# Designing an antibody Fv against a HypC/HybG/HupF chaperone

The target was a HypC/HybG/HupF family hydrogenase formation chaperone from the Patescibacteria group.

Target sequence: MCVTFPGKIISKKGMTAVVESNGRKVEIKIDAVPDVKKEDWILVYGDLALKRMSKKEAEETIKILSND

Starting Fv, numbered sequentially along each chain: VH: EVQLQQSGPELVKPGASVKMSCKASGYIPRSAIFHWNKQSHGKSLEWIGYIIVHLEHTGYNHKFKGKATLTVDKSSSTAYMDVRTLTSEDSAVYYCGRDHKGILDYWGQGTTLTVSS VL: DVLMTQTPLSLPVSLGDQASISCRSSQTLVDVWGENILEWYLQKPGQSPKLLIYKASNRASGVPDRFSGSGSGTDFTLKISRVEAEDLGVYYCFQLLHLPPTFGGGTKLEIK

Structure prediction before any mutation:
Amino acid sequence: MCVTFPGKIISKKGMTAVVESNGRKVEIKIDAVPDVKKEDWILVYGDLALKRMSKKEAEETIKILSND
Amino acid sequence: EVQLQQSGPELVKPGASVKMSCKASGYIPRSAIFHWNKQSHGKSLEWIGYIIVHLEHTGYNHKFKGKATLTVDKSSSTAYMDVRTLTSEDSAVYYCGRDHKGILDYWGQGTTLTVSS
Amino acid sequence: DVLMTQTPLSLPVSLGDQASISCRSSQTLVDVWGENILEWYLQKPGQSPKLLIYKASNRASGVPDRFSGSGSGTDFTLKISRVEAEDLGVYYCFQLLHLPPTFGGGTKLEIK
Repeated sequence: MCVTFPGKIISKKGMTAVVESNGRKVEIKIDAVPDVKKEDWILVYGDLALKRMSKKEAEETIKILSND
Repeated sequence: EVQLQQSGPELVKPGASVKMSCKASGYIPRSAIFHWNKQSHGKSLEWIGYIIVHLEHTGYNHKFKGKATLTVDKSSSTAYMDVRTLTSEDSAVYYCGRDHKGILDYWGQGTTLTVSS
Repeated sequence: DVLMTQTPLSLPVSLGDQASISCRSSQTLVDVWGENILEWYLQKPGQSPKLLIYKASNRASGVPDRFSGSGSGTDFTLKISRVEAEDLGVYYCFQLLHLPPTFGGGTKLEIK
């Protein structure tokens, strides 16, 4: 099931990154946000990064998704 | 039960803009994502873009960048689409759909846009 | 963009026939969790599309069990075991795994 969920960049190689999201480490495409760095937060949708997020925004989003 | 009620049909002249609405009722999670799709007469659907309600974050099909603008009113659970610089190629039925957990499970009834000189 | 190719474009049937509709994608529709992210919709004349199948093989709520989806990767099939009059319309496959999301060209199920 494709769900939007915040993720944290663990490592980056080219236009892909390993991201920790929703309890899993996944490899995602970062073409839309090529300037992200290790420890940055992003919004994950399927195998895509949609936007950069601040840590506060990511934490608030996690709370919203937990209550939904 | 979730329902999506779209605004009524529009007849407009080339060069104008139109703003159509999609009001959601029933259970709508704060994490909801609305999608918009275009269907020209007798043709398949083309995806226009999405808006993530709680973030007001949009993404667009490159074909519709600069043509369509998506907004949302969180308090009324109403999504809007503004289509500008209209031509006859914009004549179509426009659908909104609710994305819940990656599935477009509810669709509005469609808004028919006719662009006529 | 991911190309979604449906065959046939038109499928004439008699009521009670079995129908089979194919959808092929130009890229794999398997997500990182191994799920096939492919949906089927029916659009009846004058109506909006209605979800039939999600994740390639799961029937949406209220969808009769004569509808079944199968396939994986890039090749998917929708089958209707016994066509009824209410099944007539245009069937679309749809992928929401890759941006931009894309629809197949449609298969019109109609009476011979």

All structures and binding effects described here were predicted by computer, not measured in a laboratory.

## Variant 1

Heavy-chain p.Ala32Leu outperformed the starting design in silico and became the reference. Neither alanine nor leucine at this CDR-H1 position made steady contact with the target, so the contacts did not explain the gain. The larger side chain may have helped support the loop.

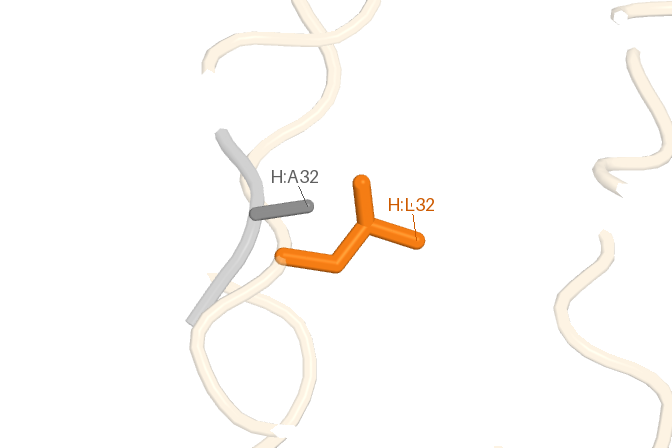
Heavy-chain p.Ala32Leu, with the old side chain in gray and the new in orange; target residues, blue in other close-ups, are too distant to appear. The close-ups each come from a single predicted structure, whose polar contacts are dashed; the text follows the consensus of the predictions, so the two can differ.

## Variant 2

With heavy-chain p.Tyr50Asn and light-chain p.Leu99Arg together, predicted affinity was far lower, and the reference stood. In CDR-H2, Tyr50 had grazed target Leu50, whereas asparagine made no lasting contact. In CDR-L3, arginine packed against target Tyr45 as leucine had. Either the missing ring or the added charge could have been responsible.

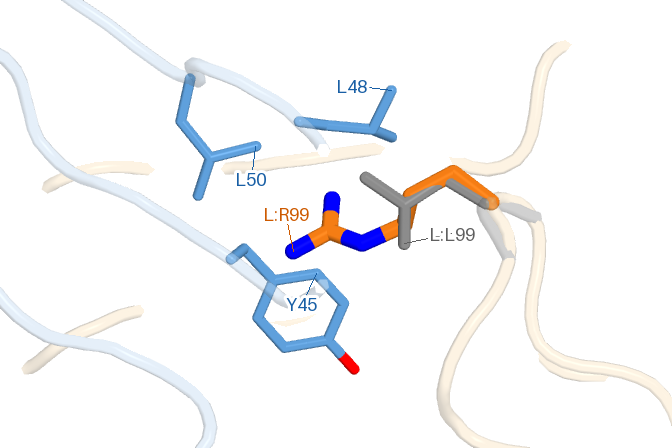
Light-chain p.Leu99Arg beside target Tyr45, Leu48 and Leu50.

## Variant 3

Heavy-chain p.Lys101Asn was predicted to be strongly deleterious and was discarded. The CDR-H3 lysine had only brushed target Val3 and Asp68, yet the variant could not be placed reliably on the target. Lysine's reach and its positive charge near the acidic Asp68 may have mattered more than those light contacts suggested.

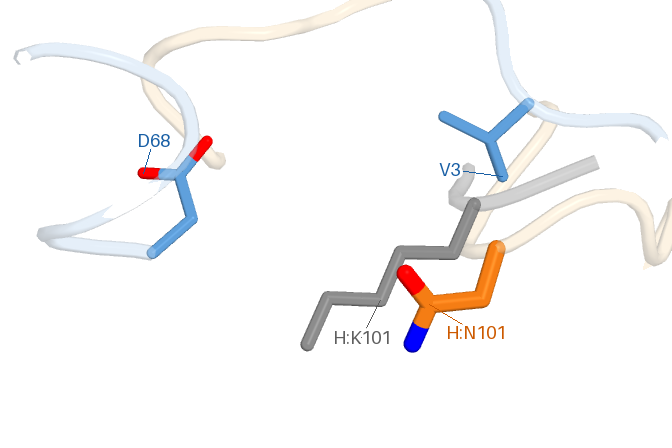
Heavy-chain p.Lys101Asn with target Val3 and Asp68.

## Variant 4

By the model, heavy-chain p.Leu55Lys made the Fv much less likely to bind, so leucine stayed. This CDR-H2 residue had rested against target Leu43 and Met53; with lysine, no dependable binding mode emerged. A charged amine was probably a poor partner for that hydrophobic patch.

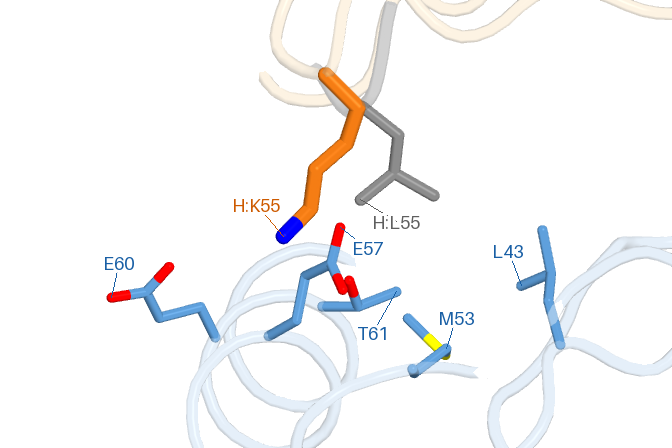
Heavy-chain p.Leu55Lys, overlaid on the reference pose, near target Leu43, Met53, Glu57, Glu60 and Thr61.

## Variant 5

The heavy-chain p.Tyr27Asn variant underperformed badly in silico and was dropped. Tyr27, in CDR-H1, had made marginal contact with target Asp68, which asparagine did not keep. Nearby, heavy-chain Arg30 stopped packing against target Ile64, suggesting that the aromatic ring helped position the loop.

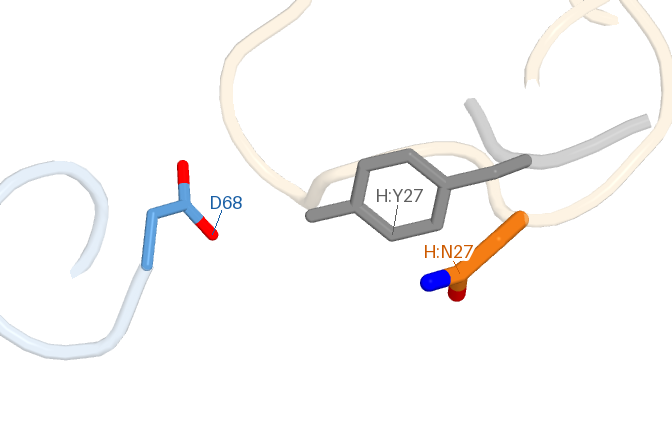
Heavy-chain p.Tyr27Asn near target Asp68.

## Variant 6

Predicted affinity was lower with heavy-chain p.Gly102Asn, which was not retained. The CDR-H3 glycine had lain just within reach of target Cys2 and Val3. Asparagine packed against target Val3 and Tyr45 and hydrogen-bonded to the side chain and backbone of Thr4, while heavy-chain Asp99 gained a hydrogen bond to Tyr45.

However, heavy-chain His54 lost its hydrogen bond to target Thr61. At target Tyr45, light-chain Leu96 lost its backbone hydrogen bond and light-chain Leu99 its packing. The new interactions apparently did not compensate for those they displaced.

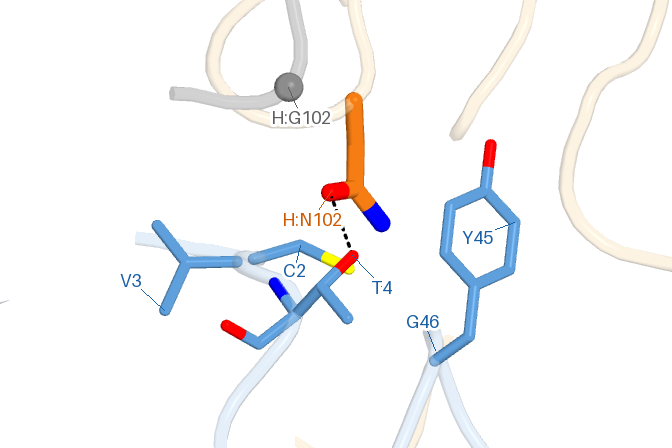
Heavy-chain p.Gly102Asn among target Cys2, Val3, Thr4, Tyr45 and Gly46.

## Variant 7

Heavy-chain p.His57Glu was predicted to be beneficial, and this variant became the reference. The CDR-H2 histidine had packed against target Lys51. Glutamate kept that packing and added a salt bridge, so charge complementarity was the likely source of the gain. Elsewhere, light-chain Trp33 gained a hydrogen bond to the backbone of target Cys2, and light-chain Ile37 came to rest on target Val3.

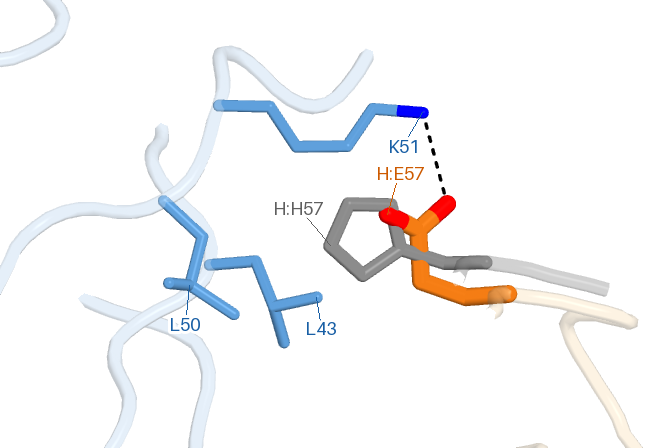
Heavy-chain p.His57Glu with target Leu43, Leu50 and Lys51.

## Variant 8

Heavy-chain p.His100Tyr left predicted affinity about the same and was not adopted. In CDR-H3, tyrosine packed against target Asp68, which histidine had only skimmed, but light-chain Ile37 lost contact with target Val3. The two changes may have offset each other.

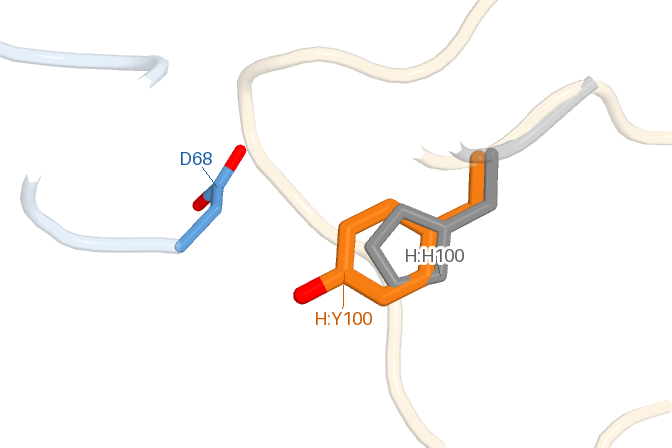
Heavy-chain p.His100Tyr beside target Asp68.

## Variant 9

Combining heavy-chain p.Tyr50Val and p.Leu55Ser gave a variant that was far less likely to bind, by the model, and it was set aside. In the reference, Tyr50 packed against target Tyr45, and Leu55 against target Leu43 and Met53. The variant had no convincing position on the target. Both mutations removed nonpolar surface from CDR-H2, but their effects could not be separated.

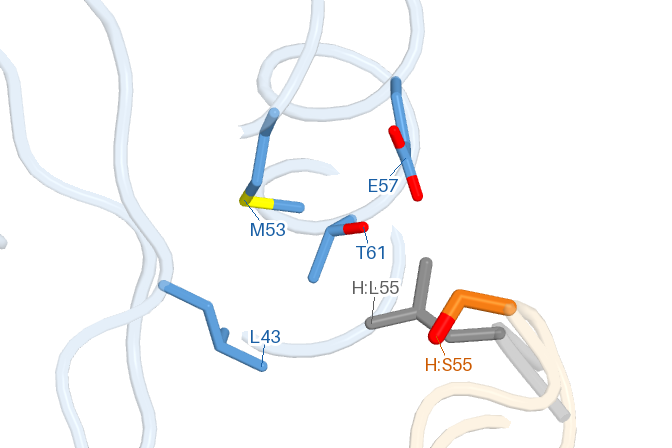
Heavy-chain p.Leu55Ser near target Leu43, Met53, Glu57 and Thr61.

## Variant 10

Heavy-chain p.Tyr50Leu with light-chain p.Val32Ala greatly underperformed the reference in silico, and neither was kept. Tyr50 had lain against target Tyr45, and Val32, in CDR-L1, against target Phe5, Val26 and Asp47. The variant's placement was too uncertain to assign contacts. Both replacements were nonpolar but smaller, suggesting that size or shape mattered at one or both sites.

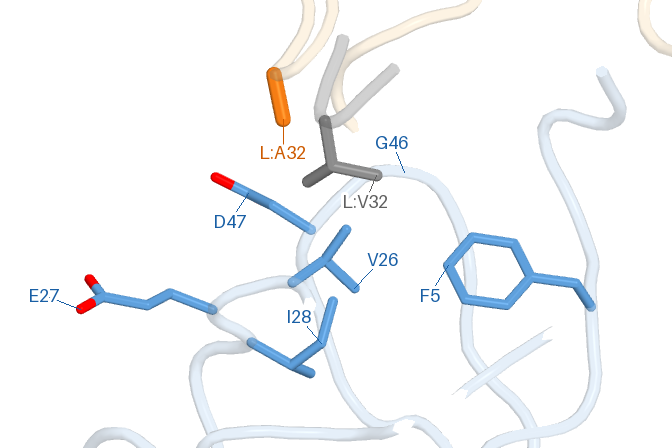
Light-chain p.Val32Ala, overlaid on the reference pose, near target Phe5, Val26, Ile28 and Asp47.

## Variant 11

On its own, heavy-chain p.Tyr50Asn was predicted to be highly deleterious, so tyrosine remained. With a short amide replacing the ring that packed against target Tyr45, the model found no reliable pose. This mutation could have been enough to explain variant 2, leaving the effect of light-chain p.Leu99Arg unresolved.

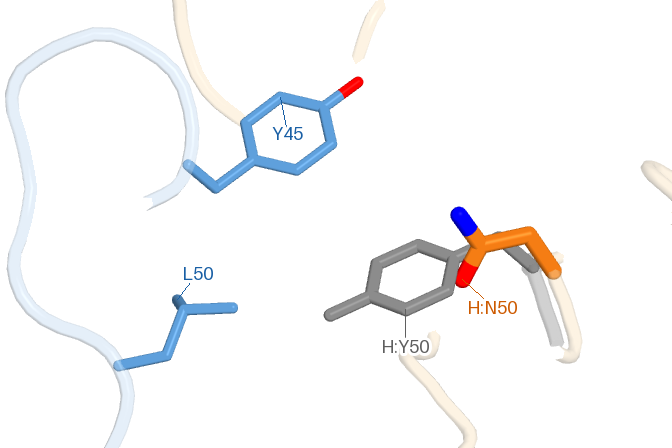
Heavy-chain p.Tyr50Asn, overlaid on the reference pose, with target Tyr45 and Leu50.

## Variant 12

Predicted affinity fell sharply when heavy-chain p.Leu55Gly was paired with light-chain p.Leu99Gln, and the reference was unchanged. Leu55 had covered target Leu43 and Met53, while Leu99 had touched target Tyr45. No trustworthy complex was obtained without them. Loss of hydrophobic packing was a plausible cause, although neither mutation was tested alone.

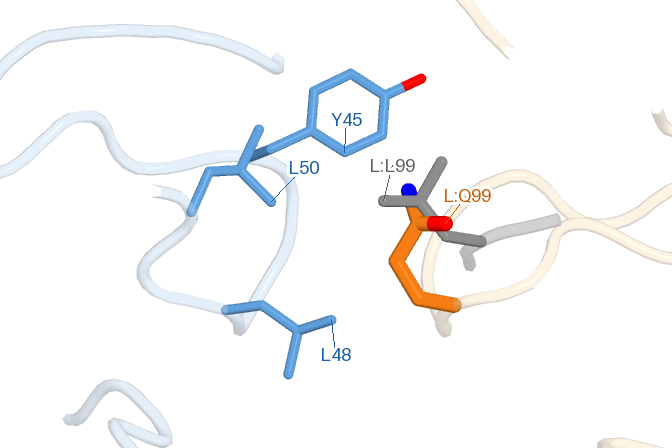
Light-chain p.Leu99Gln near target Tyr45, Leu48 and Leu50.

## Variant 13

Light-chain p.Trp33Glu underperformed in silico and was rejected. The CDR-L1 tryptophan had packed against target Met1, Phe5, Ser21, Arg24 and Val26 and hydrogen-bonded to the Cys2 backbone. Glutamate kept only the Met1 packing and formed a salt bridge with Arg24. Light-chain Val32 also lost target Phe5 and Asp47, and light-chain Ile37 lost target Val3. Unlike in variant 7, the salt bridge came at the expense of broad packing, which it apparently could not replace.

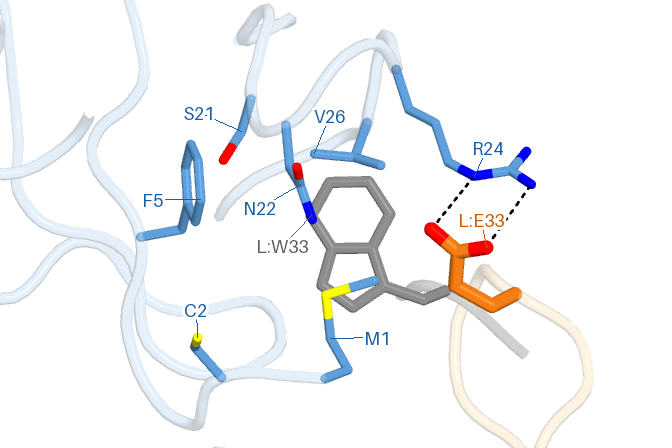
Light-chain p.Trp33Glu among target Met1, Cys2, Phe5, Ser21, Arg24 and Val26.

## Variant 14

Together, heavy-chain p.Gly102Ser and light-chain p.Asp31Ser made the Fv more likely to bind, by the model, and both entered the reference. Where glycine had grazed target Val3, Ser102 packed against it and hydrogen-bonded to its backbone. Light-chain position 31, in CDR-L1, had no steady target contact before or after. Light-chain Glu35 gained a hydrogen bond to the target Met1 backbone, and light-chain Leu97 gained packing against Val3.

Serine may have been small enough to engage the target's N-terminal segment without the disruption seen with asparagine. Still, the gain could be credited only to the pair of mutations.

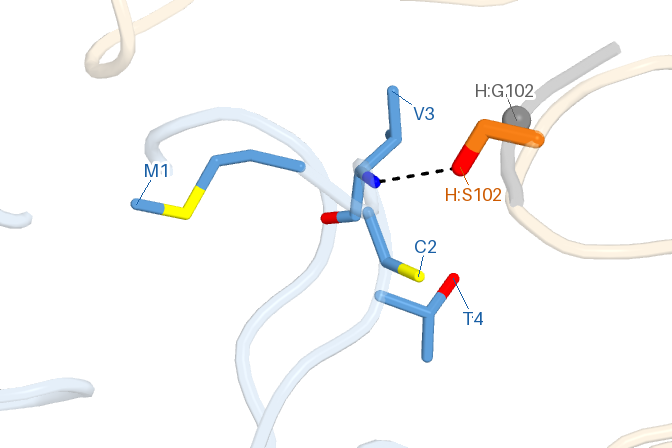
Heavy-chain p.Gly102Ser with target Met1, Cys2, Val3 and Thr4.

## Variant 15

Light-chain p.Glu35Asp was predicted to be neutral and was not carried forward. The CDR-L1 glutamate had hydrogen-bonded to the backbone of target Met1, which the shorter aspartate scarcely reached. That bond therefore seemed to contribute little.

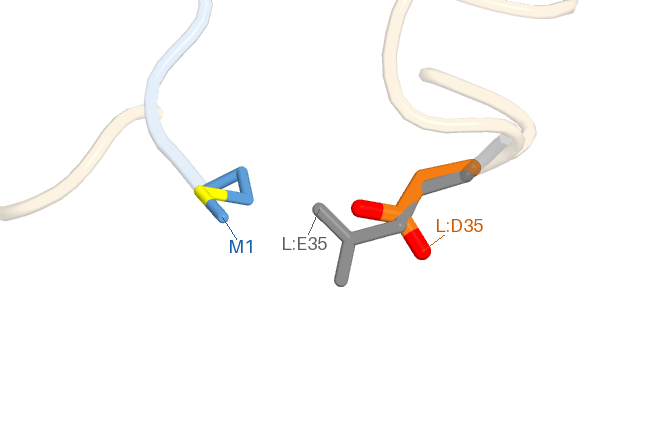
Light-chain p.Glu35Asp beside target Met1.

## Variant 16

Heavy-chain p.Ser102Lys gave much lower predicted affinity, so serine was kept. Lysine gave up the packing and hydrogen bond at target Val3 and lay against target Tyr45 and Gly46, and the Fv shifted on the target. Heavy-chain His35 gained a hydrogen bond to Tyr45, while heavy-chain His54 and Leu55 picked up target Leu65 and Thr61, respectively.

In CDR-H1, however, heavy-chain Arg30 lost target Ile64, and heavy-chain Ser31 lost its hydrogen bonds to target Asp68. Together with variant 6, this suggested that position 102 had room for only a small side chain.

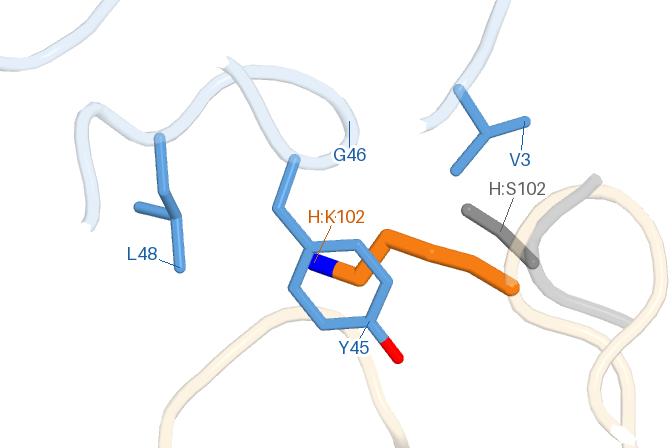
Heavy-chain p.Ser102Lys, with the reference Fv overlaid on the new pose, near target Val3, Tyr45, Gly46 and Leu48.

## Variant 17

Light-chain p.Leu96Ile performed about as well as the reference in silico and did not replace it. Both residues at this CDR-L3 position hydrogen-bonded to target Tyr45 through their backbone, which probably explained the tolerance for a similar side chain.

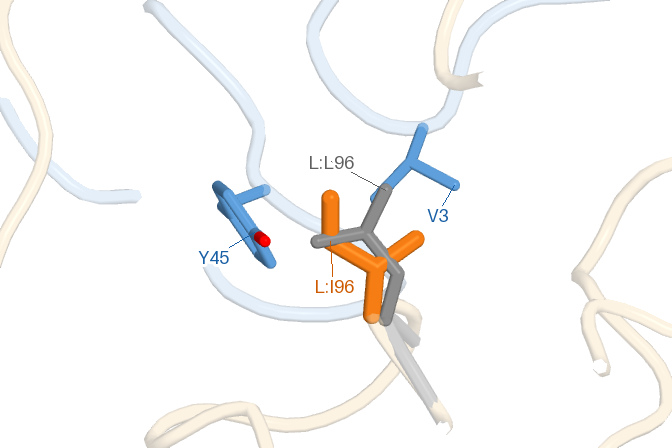
Light-chain p.Leu96Ile near target Val3 and Tyr45.

## Variant 18

Heavy-chain p.Tyr27Asn, now on the updated reference, was predicted to be deleterious and was left out. The faint contact with target Asp68 disappeared again, although heavy-chain His100 gained packing there. The penalty was milder than in variant 5, but again hinted at a structural role for tyrosine in CDR-H1.

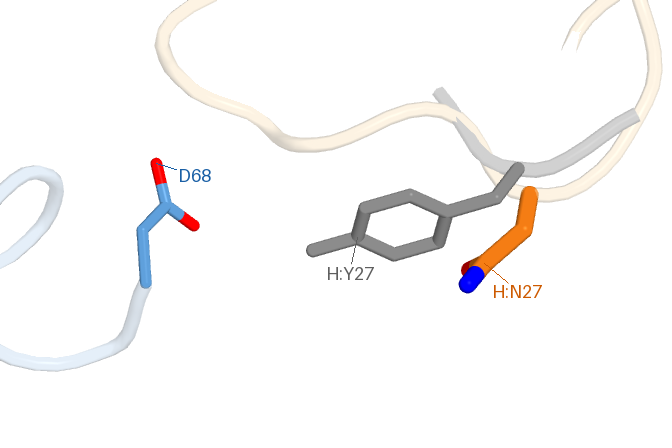
Heavy-chain p.Tyr27Asn with target Asp68.

## The final design

Variant 14 was the best design overall, carrying heavy-chain p.Ala32Leu, p.His57Glu and p.Gly102Ser and light-chain p.Asp31Ser. It far outperformed the starting design in silico, and its interface was modelled with confidence.

Final sequence: VH: EVQLQQSGPELVKPGASVKMSCKASGYIPRSLIFHWNKQSHGKSLEWIGYIIVHLEETGYNHKFKGKATLTVDKSSSTAYMDVRTLTSEDSAVYYCGRDHKSILDYWGQGTTLTVSS VL: DVLMTQTPLSLPVSLGDQASISCRSSQTLVSVWGENILEWYLQKPGQSPKLLIYKASNRASGVPDRFSGSGSGTDFTLKISRVEAEDLGVYYCFQLLHLPPTFGGGTKLEIK

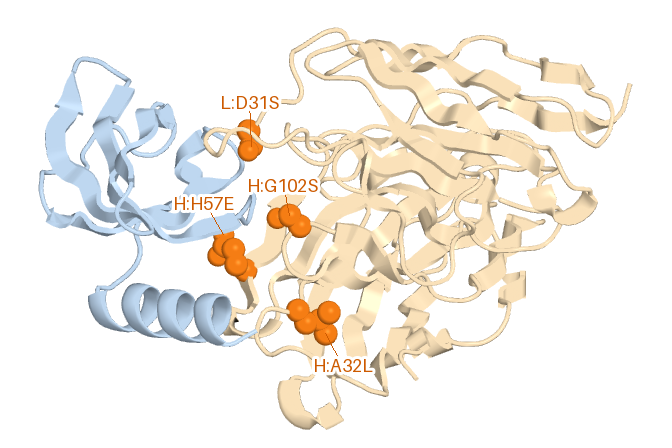
The final complex, with the target in pale blue, the Fv in pale orange and side chains that differ from the start as orange spheres.

## What the predictions favored against this target

The predictions favored hydrophobic packing at several sites. Target Tyr45 was best served by aromatic heavy-chain Tyr50, accompanied by light-chain Leu99 and the Leu96 backbone. Target Leu43 and Met53 suited a leucine at heavy-chain position 55. The patch around target Phe5 and Val26 suited the large ring of light-chain Trp33, with Val32 beside it.

Among polar contacts, the model favored an acidic residue at heavy-chain position 57, facing target Lys51, and a small one at position 102, where serine bonded to the target Val3 backbone. In the final design, heavy-chain Arg30, Ser31 and Lys101 held target Asp68, while heavy-chain His54 met the target helix at Thr61 and Ile64. Heavy-chain Tyr27 and Leu32 were also preferred despite little or no direct contact.

The predictions argued against shrinking heavy-chain Tyr50, putting lysine at heavy-chain position 55, replacing heavy-chain Tyr27 or Lys101 with asparagine, crowding heavy-chain position 102, or trading light-chain Trp33 for a salt bridge. New polar contacts tended to be favored when the existing packing survived.